A binder for this site has to cover exposed aromatic and aliphatic side chains on a helix and the neighbouring strands, while accommodating the acidic and polar groups scattered among them. The target is a DNA-binding CsgD family transcriptional regulator from Pseudonocardiaceae, and the binder is a helical miniprotein of 63 residues. All structures and changes in binding described here are predictions, not measurements.

Target sequence: MTDTYVVLAKRWKRGWELHVEGVGVTQANTLSKAEAVAREYIAFALDLEDENSFEVDVVPQLDAKLAEQVRSARADVRDAERRQREAAAKQREVAKKLGTSGLSGREIAAVLGLTPQRVSQLIGGSARK

Starting binder: SMSFEELKKIIKEVFLKALQSGKLPFSELLKYLKELGKASPEMRKVAREVYAEIAEENLGVFQ

The predicted pose of the binder on its target:
């Protein structure tokens, strides 16, 4: 599991205050730069060598009701992506077992409810194109 | 010899004055403190604390 740092971006007159949960605060001139600024700051504050070893989730502060909806929607997307990665891994393992049992790619596709192209990608050779 | 807290106070004052005068934009503060922190483990700890204190005390004040 990769650590995710939530950054609450609070608008002020000429920029954004970036409040990083559990780490501290910094600021950026524009919201588009907020993730990069926060990432550099988090690595510095926590003495981390790899800025890409963690995820950064910038959440702009809105009124409380809308902010909660944004936060909830973002969490749901992250959970869905995680579940999709887990399902793909399970499909890959099962597809490989079916192949070693003698099923053709077409038969594997039929069993798993996938396209033959997708089965080829799951159990394909040494290189994907 | 100078204590950690005395060193921190001096360095913080230098950077605050640079920020307040407009000679140093806040967006460049991290760059300078990271460079300062390369001198030693003690200086790295000073740099982290100076950054944290300046940022917390001056939210939305500097450009």
């Amino acid at each position: 599991m990769t650590d995710t740092y939530v950054v609450l971006a609070k608008r002020w007159k000429r920029g954004w205050e970036l409040h990083v949960e559990g780490v501290g605060v910094t600021q950026a001139n524009t919201l588009s730069k907020a993730e990069a600024v926060a990432r550099e700051y988090i690595a510095f504050a926590l003495d981390l060598e790899d800025e890409n070893s963690f995820e950064v989730d910038v959440v702009p502060q809105l009124d409380a009701k809308l902010a909660e909806q944004v936060r909830s929607a973002r969490a749901d997307v992250r959970d869905a992506e995680r579940r999709q990665r887990e399902a793909a891994a399970k499909q890959r393992e099962v597809a490989k077992k079916l192949g070693t049992s003698g099923l053709s790619g077409r038969e594997i596709a039929a069993v798993l409810g996938l396209t033959p192209q997708r089965v080829s990608q799951l159990i394909g050779g040494s290189a994907r194109k | 010899s100078m204590s950690f807290e005395e060193l921190k106070k001096i360095i913080k004052e230098v950077f605050l004055k640079a920020l307040q005068s407009g000679k140093l934009p806040f967006s460049e503060l991290l760059k300078y403190l990271k460079e300062l922190g390369k001198a030693s483990p003690e200086m790295r700890k000073v740099a982290r604390e100076v950054y944290a204190e300046i940022a917390e005390e001056n939210l939305g004040v500097f450009q």

At the outset, the binder's second helix lays Leu30 against target Glu40, Tyr41 and Phe44, and pairs Lys34 with target Glu40. From its third helix, Tyr51 meets the same two aromatic rings and hydrogen-bonds to target Thr26, while Arg44 forms a salt bridge with target Asp47. The end of that helix reaches the strands around target Val25. Every mutation is in the binder, and each step is compared with the parent sequence, the best design up to that point.

Here's my read on the first step, Leu16Arg/Phe26Leu/Ala55Met/Val61Leu: probably a gain in affinity. Leu26 keeps the phenylalanine's contact with target Gln27 and adds target Trp12, which binder Leu59 also reaches as the pose shifts. Met55 lies on target Thr26, whereas the alanine lay on Val25. Leu61 grazes target Glu17 and His19, and position 16 stays out of the interface. Better coverage of the tryptophan is a plausible reason, though the four mutations cannot be separated. All four enter the parent sequence.

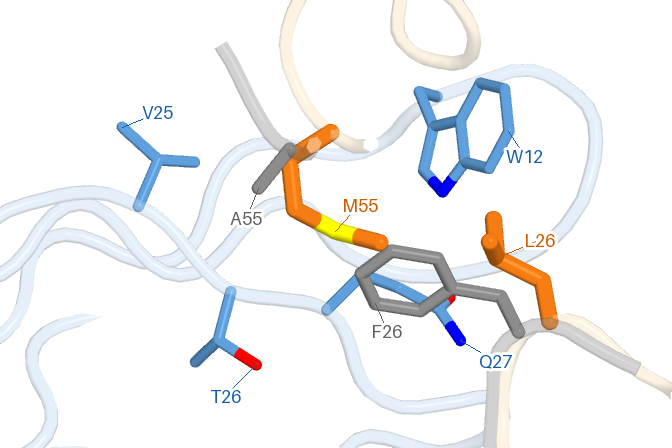
Phe26Leu and Ala55Met beside target Trp12, Val25, Thr26 and Gln27, with old side chains in gray, new ones in orange and target residues in blue. Each close-up shows one of several predicted models, with close polar atoms joined by dashes; only those that persist from model to model count as bonds in the text.

Against this parent, Ala47Phe/Arg48Met likely loses on binding. The alanine sat snugly on target Phe44, but the much larger ring only brushes it. Met48 retains the arginine's contacts with target Phe44 and Ala45 and adds Tyr41, while binder Tyr51 comes away from Phe44. The added bulk may disturb the fit around that ring, and the pair is dropped.

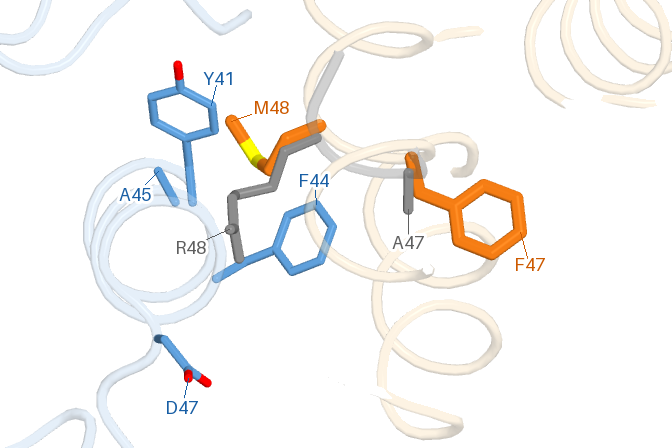
Ala47Phe and Arg48Met with target Tyr41, Phe44, Ala45 and Asp47.

For Ala47Arg/Tyr51Trp/Asn58His/Leu59Phe, the binding outlook is likely strongly negative. No reliable complex emerges, so I can only consider what is replaced. Ala47 and Tyr51 both rested on target Phe44, Leu59 covered target Trp12, Glu17 and Gln27, and Asn58 was marginal. All four side chains grow, which suggests crowding without identifying a culprit.

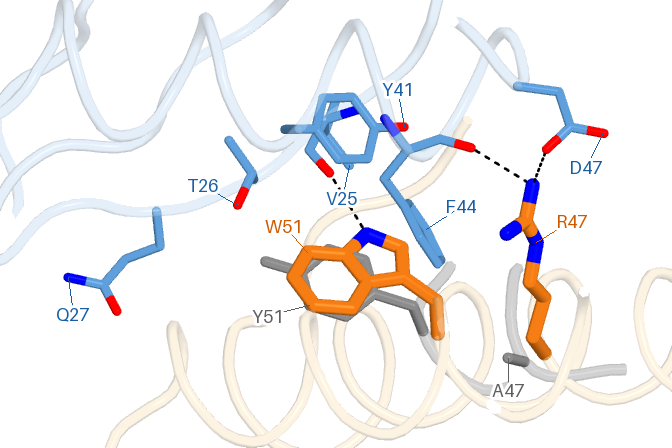
Tyr51Trp and Ala47Arg with target Val25, Thr26, Gln27, Tyr41, Phe44 and Asp47.

For the binder carrying Leu26Ser, predicted association is disfavored relative to the parent sequence. Serine hydrogen-bonds to target Gln27 but gives up the leucine's packing against Trp12 and Gln27. An exposed hydrogen bond competes with water, and it probably cannot repay the lost nonpolar contact.

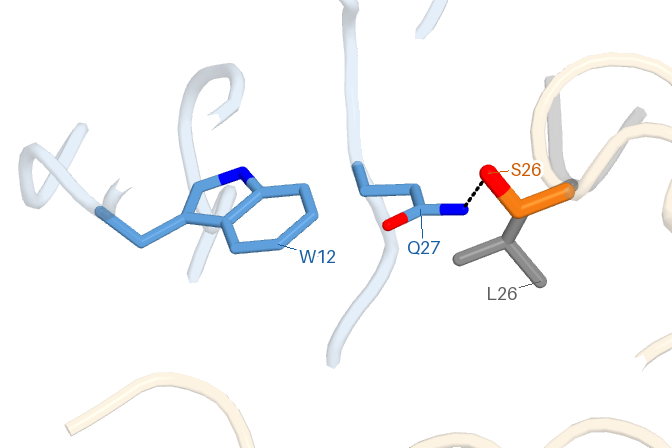
Leu26Ser beside target Trp12 and Gln27.

With Leu26His in place, binding is expected to decrease too. Position 26 makes a backbone hydrogen bond with target Gln27, and binder Met55 picks up target Val25, but both positions 26 and 59 lose target Trp12. Restoring bulk with a polar ring apparently does not replace the aliphatic fit, so leucine stays.

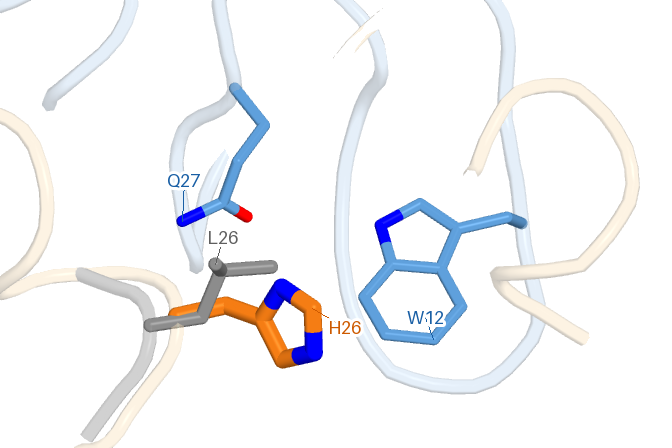
Leu26His beside target Trp12 and Gln27.

With Leu59Glu, predicted affinity falls. The leucine lay across target Trp12, Glu17 and Gln27, whereas the glutamate rests on target His19 and brings its carboxylate close to that of Glu17. Charge repulsion and lost packing probably both contribute.

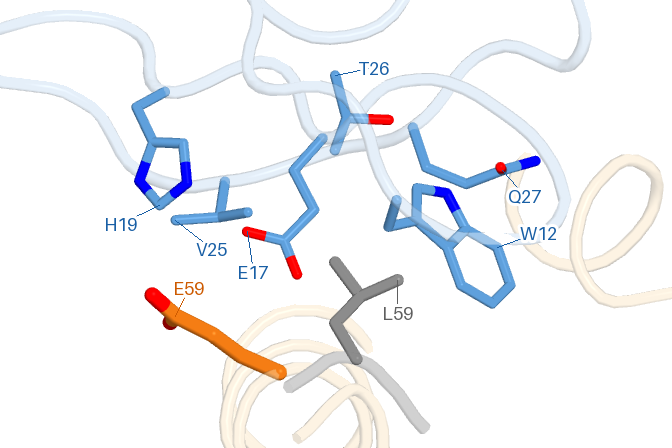
Leu59Glu among target Trp12, Glu17, His19, Val25, Thr26 and Gln27.

My read on Phe62Pro is a probable gain in affinity. Neither residue holds a steady contact with the target, so the effect looks indirect. Binder Leu61 settles on target Val25, and Arg48 gains a hydrogen bond to the backbone of target Ala45 and a salt bridge with Asp47. Proline restricts the backbone and may help position the binder's tail. It joins the parent sequence.

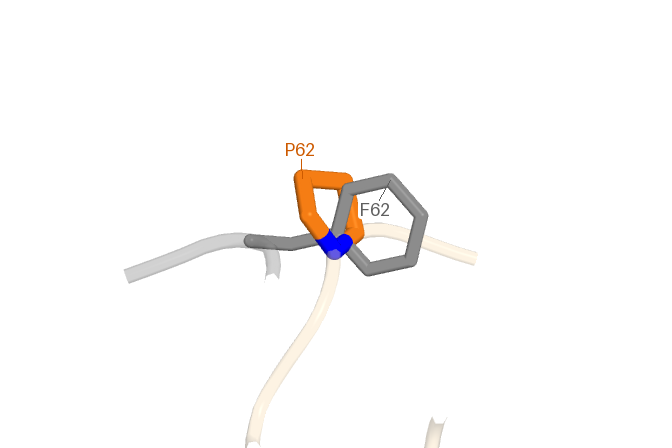
Phe62Pro, with no target residue near enough to draw.

Against the updated parent, Met55Ile likely ties on binding. Methionine covered target Thr26 and Gln27, while the branched isoleucine takes Val25 instead, and binder Leu61 adds target His19. One patch of packing seems to substitute for another, and methionine is retained.

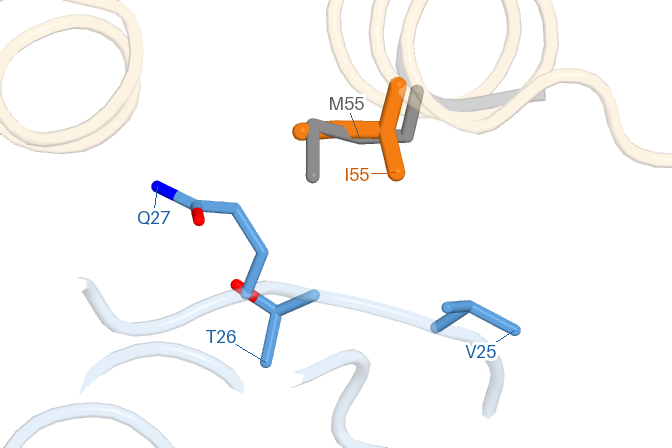
Met55Ile over target Val25, Thr26 and Gln27.

The binding outlook for Tyr32His/Leu33Met/Met55Ala/Leu61Ile is likely much poorer, with no dependable pose. Met55 and Leu61 had covered the target strand from Val25 to Gln27, while Leu33 only skimmed target Phe44 and Tyr32 had no lasting contact. Shortening residue 55 may uncover the strand, but the other mutations could matter as much, including through the binder's own fold.

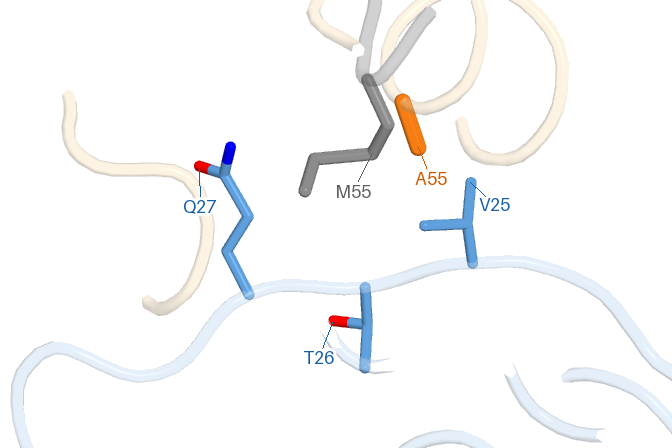
Met55Ala over target Val25, Thr26 and Gln27.

For the binder carrying Leu26Phe/Leu61Ile, modelled association is strongly disfavored. Phenylalanine again contacts target Gln27 without Trp12, as it did at the start. Ile61 still touches target Val25, as the leucine did. The visible loss points toward position 26, though branching at 61 may carry a cost that the contacts do not reveal.

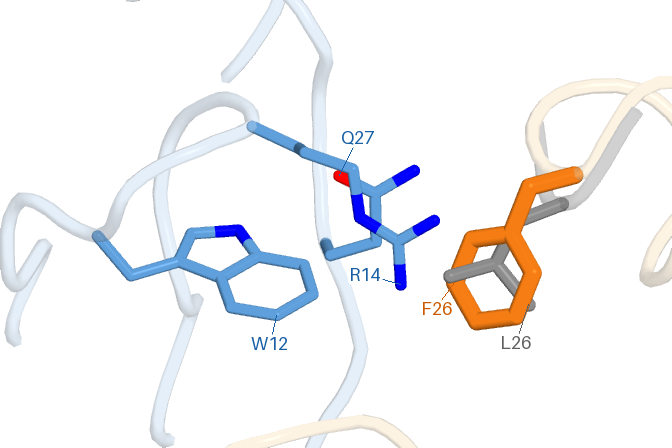
Leu26Phe near target Trp12, Arg14 and Gln27.

Once Arg48His/Glu56Arg is introduced, binding is expected to increase. His48 keeps the packing on target Phe44 and Ala45 and the hydrogen bond to the Phe44 backbone. It loses the bond to Ala45 and exchanges the Asp47 salt bridge for a hydrogen bond. Arg56 reaches target Val25, where the glutamate had no steady contact. Binder Met55 also gains Val25 and Leu61 gains target His19, although Leu26 slips off target Trp12. Better strand coverage, or replacing an acid with a base opposite an acidic target, could explain the gain. Both mutations are carried forward.

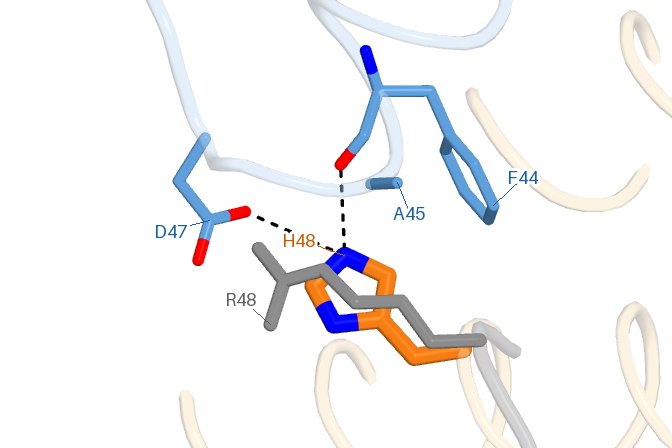
Arg48His beside target Phe44, Ala45 and Asp47.

With His48Ser, predicted affinity stays about where it was. Serine keeps only the contact with target Phe44, and binder Arg44 takes over the hydrogen bond to that residue's backbone. Binder Leu26 regains target Trp12 as Arg56 leaves target Val25. The histidine's polar contacts therefore look replaceable, though it remains in the parent sequence.

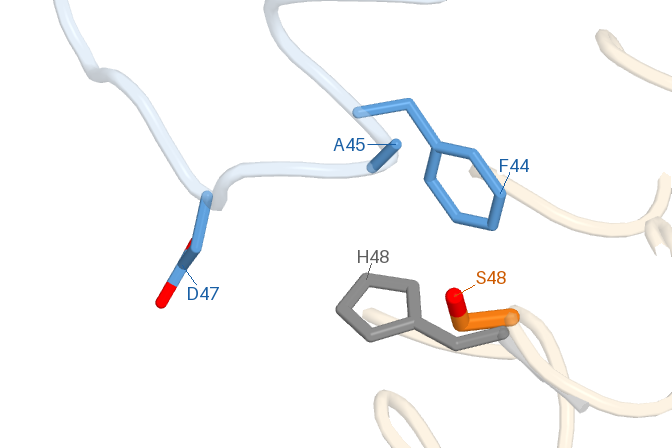
His48Ser beside target Phe44, Ala45 and Asp47.

I read Tyr51Ser as a probable large loss in affinity. Tyrosine spanned the target's strand and helix, hydrogen-bonding to Thr26 and packing against Thr26, Tyr41 and Phe44. Serine reaches only Phe44. Binder Leu33 moves onto that ring, but Lys34 loses its salt bridge with target Glu40 and Leu61 leaves target His19. Since one substitution does all this, I take Tyr51 to be a central anchor.

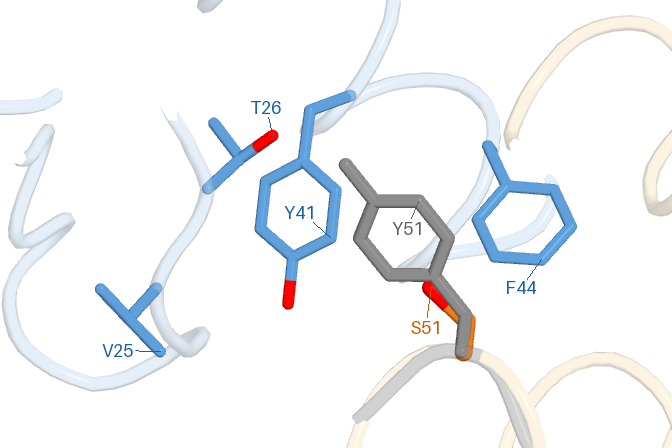
Tyr51Ser with target Val25, Thr26, Tyr41 and Phe44.

Against the parent sequence, His48Arg/Asn58Gly likely loses on binding. Arginine packs on target Phe44 and Ala45 without the histidine's hydrogen bonds, and residue 58 only grazes target Trp12 either way. Binder Leu26 recovers Trp12, but Met55 and Arg56 leave target Val25 and Leu59 leaves Gln27. Because serine was tolerated at 48, I suspect that glycine loosens the end of the helix, though this step does not isolate it.

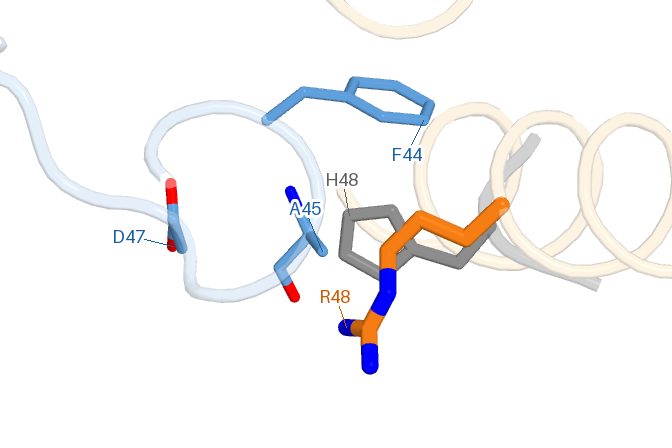
His48Arg beside target Phe44, Ala45 and Asp47.

For Lys34Tyr/His48Val/Arg56Tyr/Leu59Gly, the binding outlook is likely very unfavorable, and the binder cannot be placed with confidence. The mutations remove the lysine paired with target Glu40, the histidine bonded to Asp47, the arginine on Val25 and the leucine on Trp12. With changes across the whole interface, no single one can be blamed.

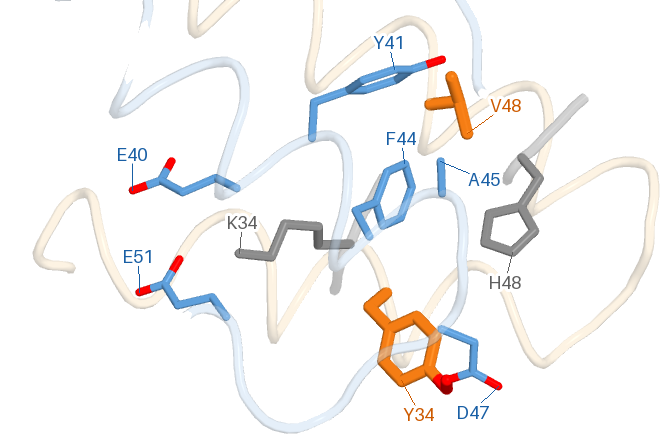
Lys34Tyr and His48Val with target Glu40, Tyr41, Phe44, Ala45, Asp47 and Glu51.

For the binder carrying Ile54Leu, predicted association is favored over the parent sequence. Neither side chain has a steady target contact, yet binder Leu26 returns to target Trp12. That contact also returned in variants that brought no gain, so it is at most part of the explanation. Leucine suits a helix better than isoleucine and may improve the binder's internal packing. The mutation is kept.

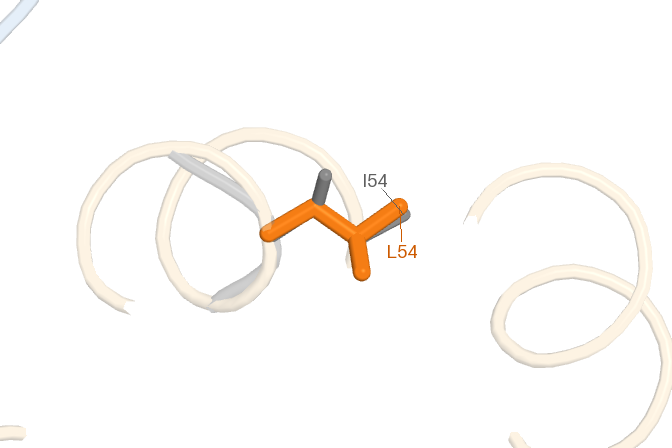
Ile54Leu, with no target residue within drawing range.

With Leu26Glu/Arg44Tyr, binding is expected to decrease sharply. Glu26 forms a salt bridge with target Arg14 at the expense of packing on Trp12 and Gln27. Tyr44 contacts target Phe44 and Asp47 and hydrogen-bonds to the backbone of Phe44 and Ala45, but cannot supply the arginine's salt bridge. Binder Ala47 also loses target Phe44, and His48 its bond to target Asp47. The new polar interactions apparently fall well short of those they displace.

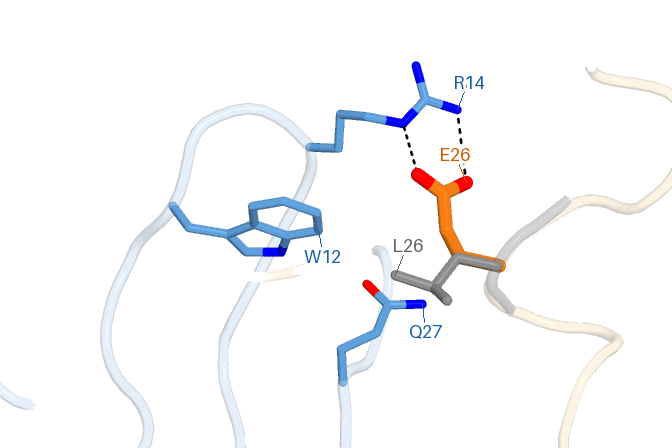
Leu26Glu near target Trp12, Arg14 and Gln27.

With Met55Tyr, modelled affinity falls steeply. Tyrosine keeps target Val25, Thr26 and Gln27 and adds a hydrogen bond to Glu17, which looks attractive locally. However, the pose shifts: binder Leu26 leaves target Trp12 and Lys34 loses target Glu40. New contacts from binder Lys31, Leu33 and Lys34 do not appear to compensate. Given that isoleucine was tolerated, I infer that the rigid ring is too large to fit without moving the binder.

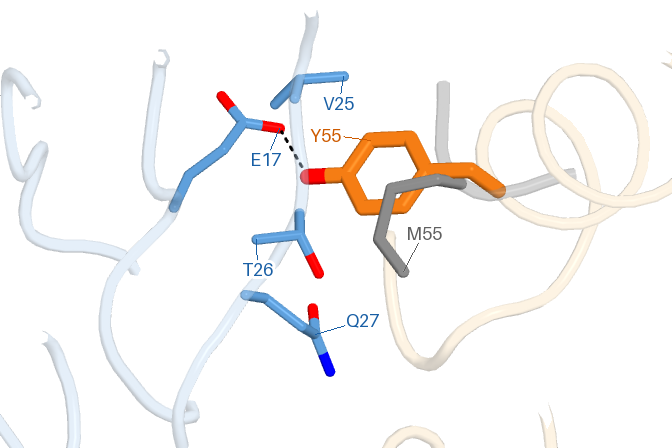
Met55Tyr with target Glu17, Val25, Thr26 and Gln27.

My read on His48Glu/Leu59Met is probably a large loss in affinity. Glu48 keeps the packing on target Phe44 and Ala45 but loses both hydrogen bonds, and puts an acid where histidine bonded to target Asp47. Met59 retains target Trp12 and Glu17 and trades Gln27 for Val25, which binder Met55 and Arg56 both leave. Binder Arg44 again picks up the target Phe44 backbone. Unfavorable charge at 48 is plausible, but the methionine may share responsibility.

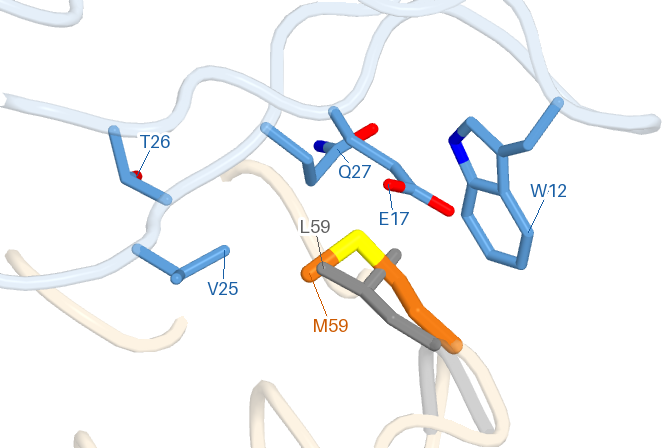
Leu59Met among target Trp12, Glu17, Val25, Thr26 and Gln27.

The best design overall is thus the parent established by Ile54Leu, carrying Leu16Arg/Phe26Leu/Arg48His/Ile54Leu/Ala55Met/Glu56Arg/Val61Leu/Phe62Pro. It is predicted to bind far better than the starting binder, through a confidently modelled interface.

Its sequence: SMSFEELKKIIKEVFRKALQSGKLPLSELLKYLKELGKASPEMRKVAHEVYAELMRENLGLPQ

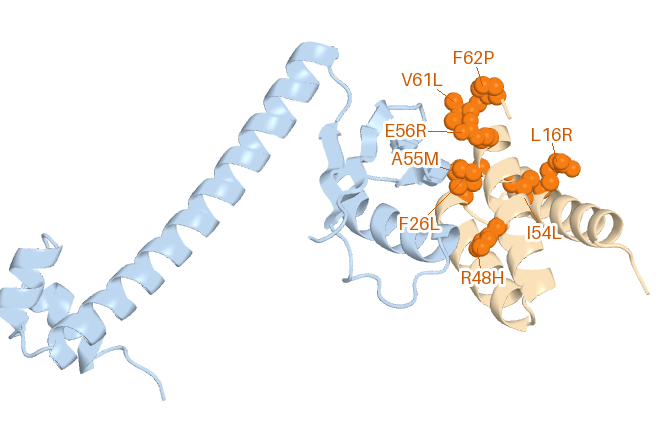
The whole final complex, with the target in pale blue, the binder in pale orange and side chains that differ from the start as orange spheres.

The predictions favor a binder that bridges the target's helix and strand with Tyr51, supported by Leu30 and a small Ala47 around target Phe44. They favor leucines at binder positions 26 and 59 beside target Trp12 and Gln27, and a medium-sized nonpolar residue, methionine or isoleucine, at 55. Arg56 and Leu61 complete the cover over target Val25. Binder Lys34 and Arg44 complement target Glu40 and Asp47, although neither was varied alone, and position 48 accepts histidine or serine. Outside the interface, Leu54 and Pro62 are preferred, probably for how they shape the binder. The changes to avoid are polar replacements for Leu26, an acid at 59 and possibly at 48, a small residue at 51, and aromatic bulk at 55 and possibly at 47. In these models, a new hydrogen bond or salt bridge does not pay when it costs the packing already in place.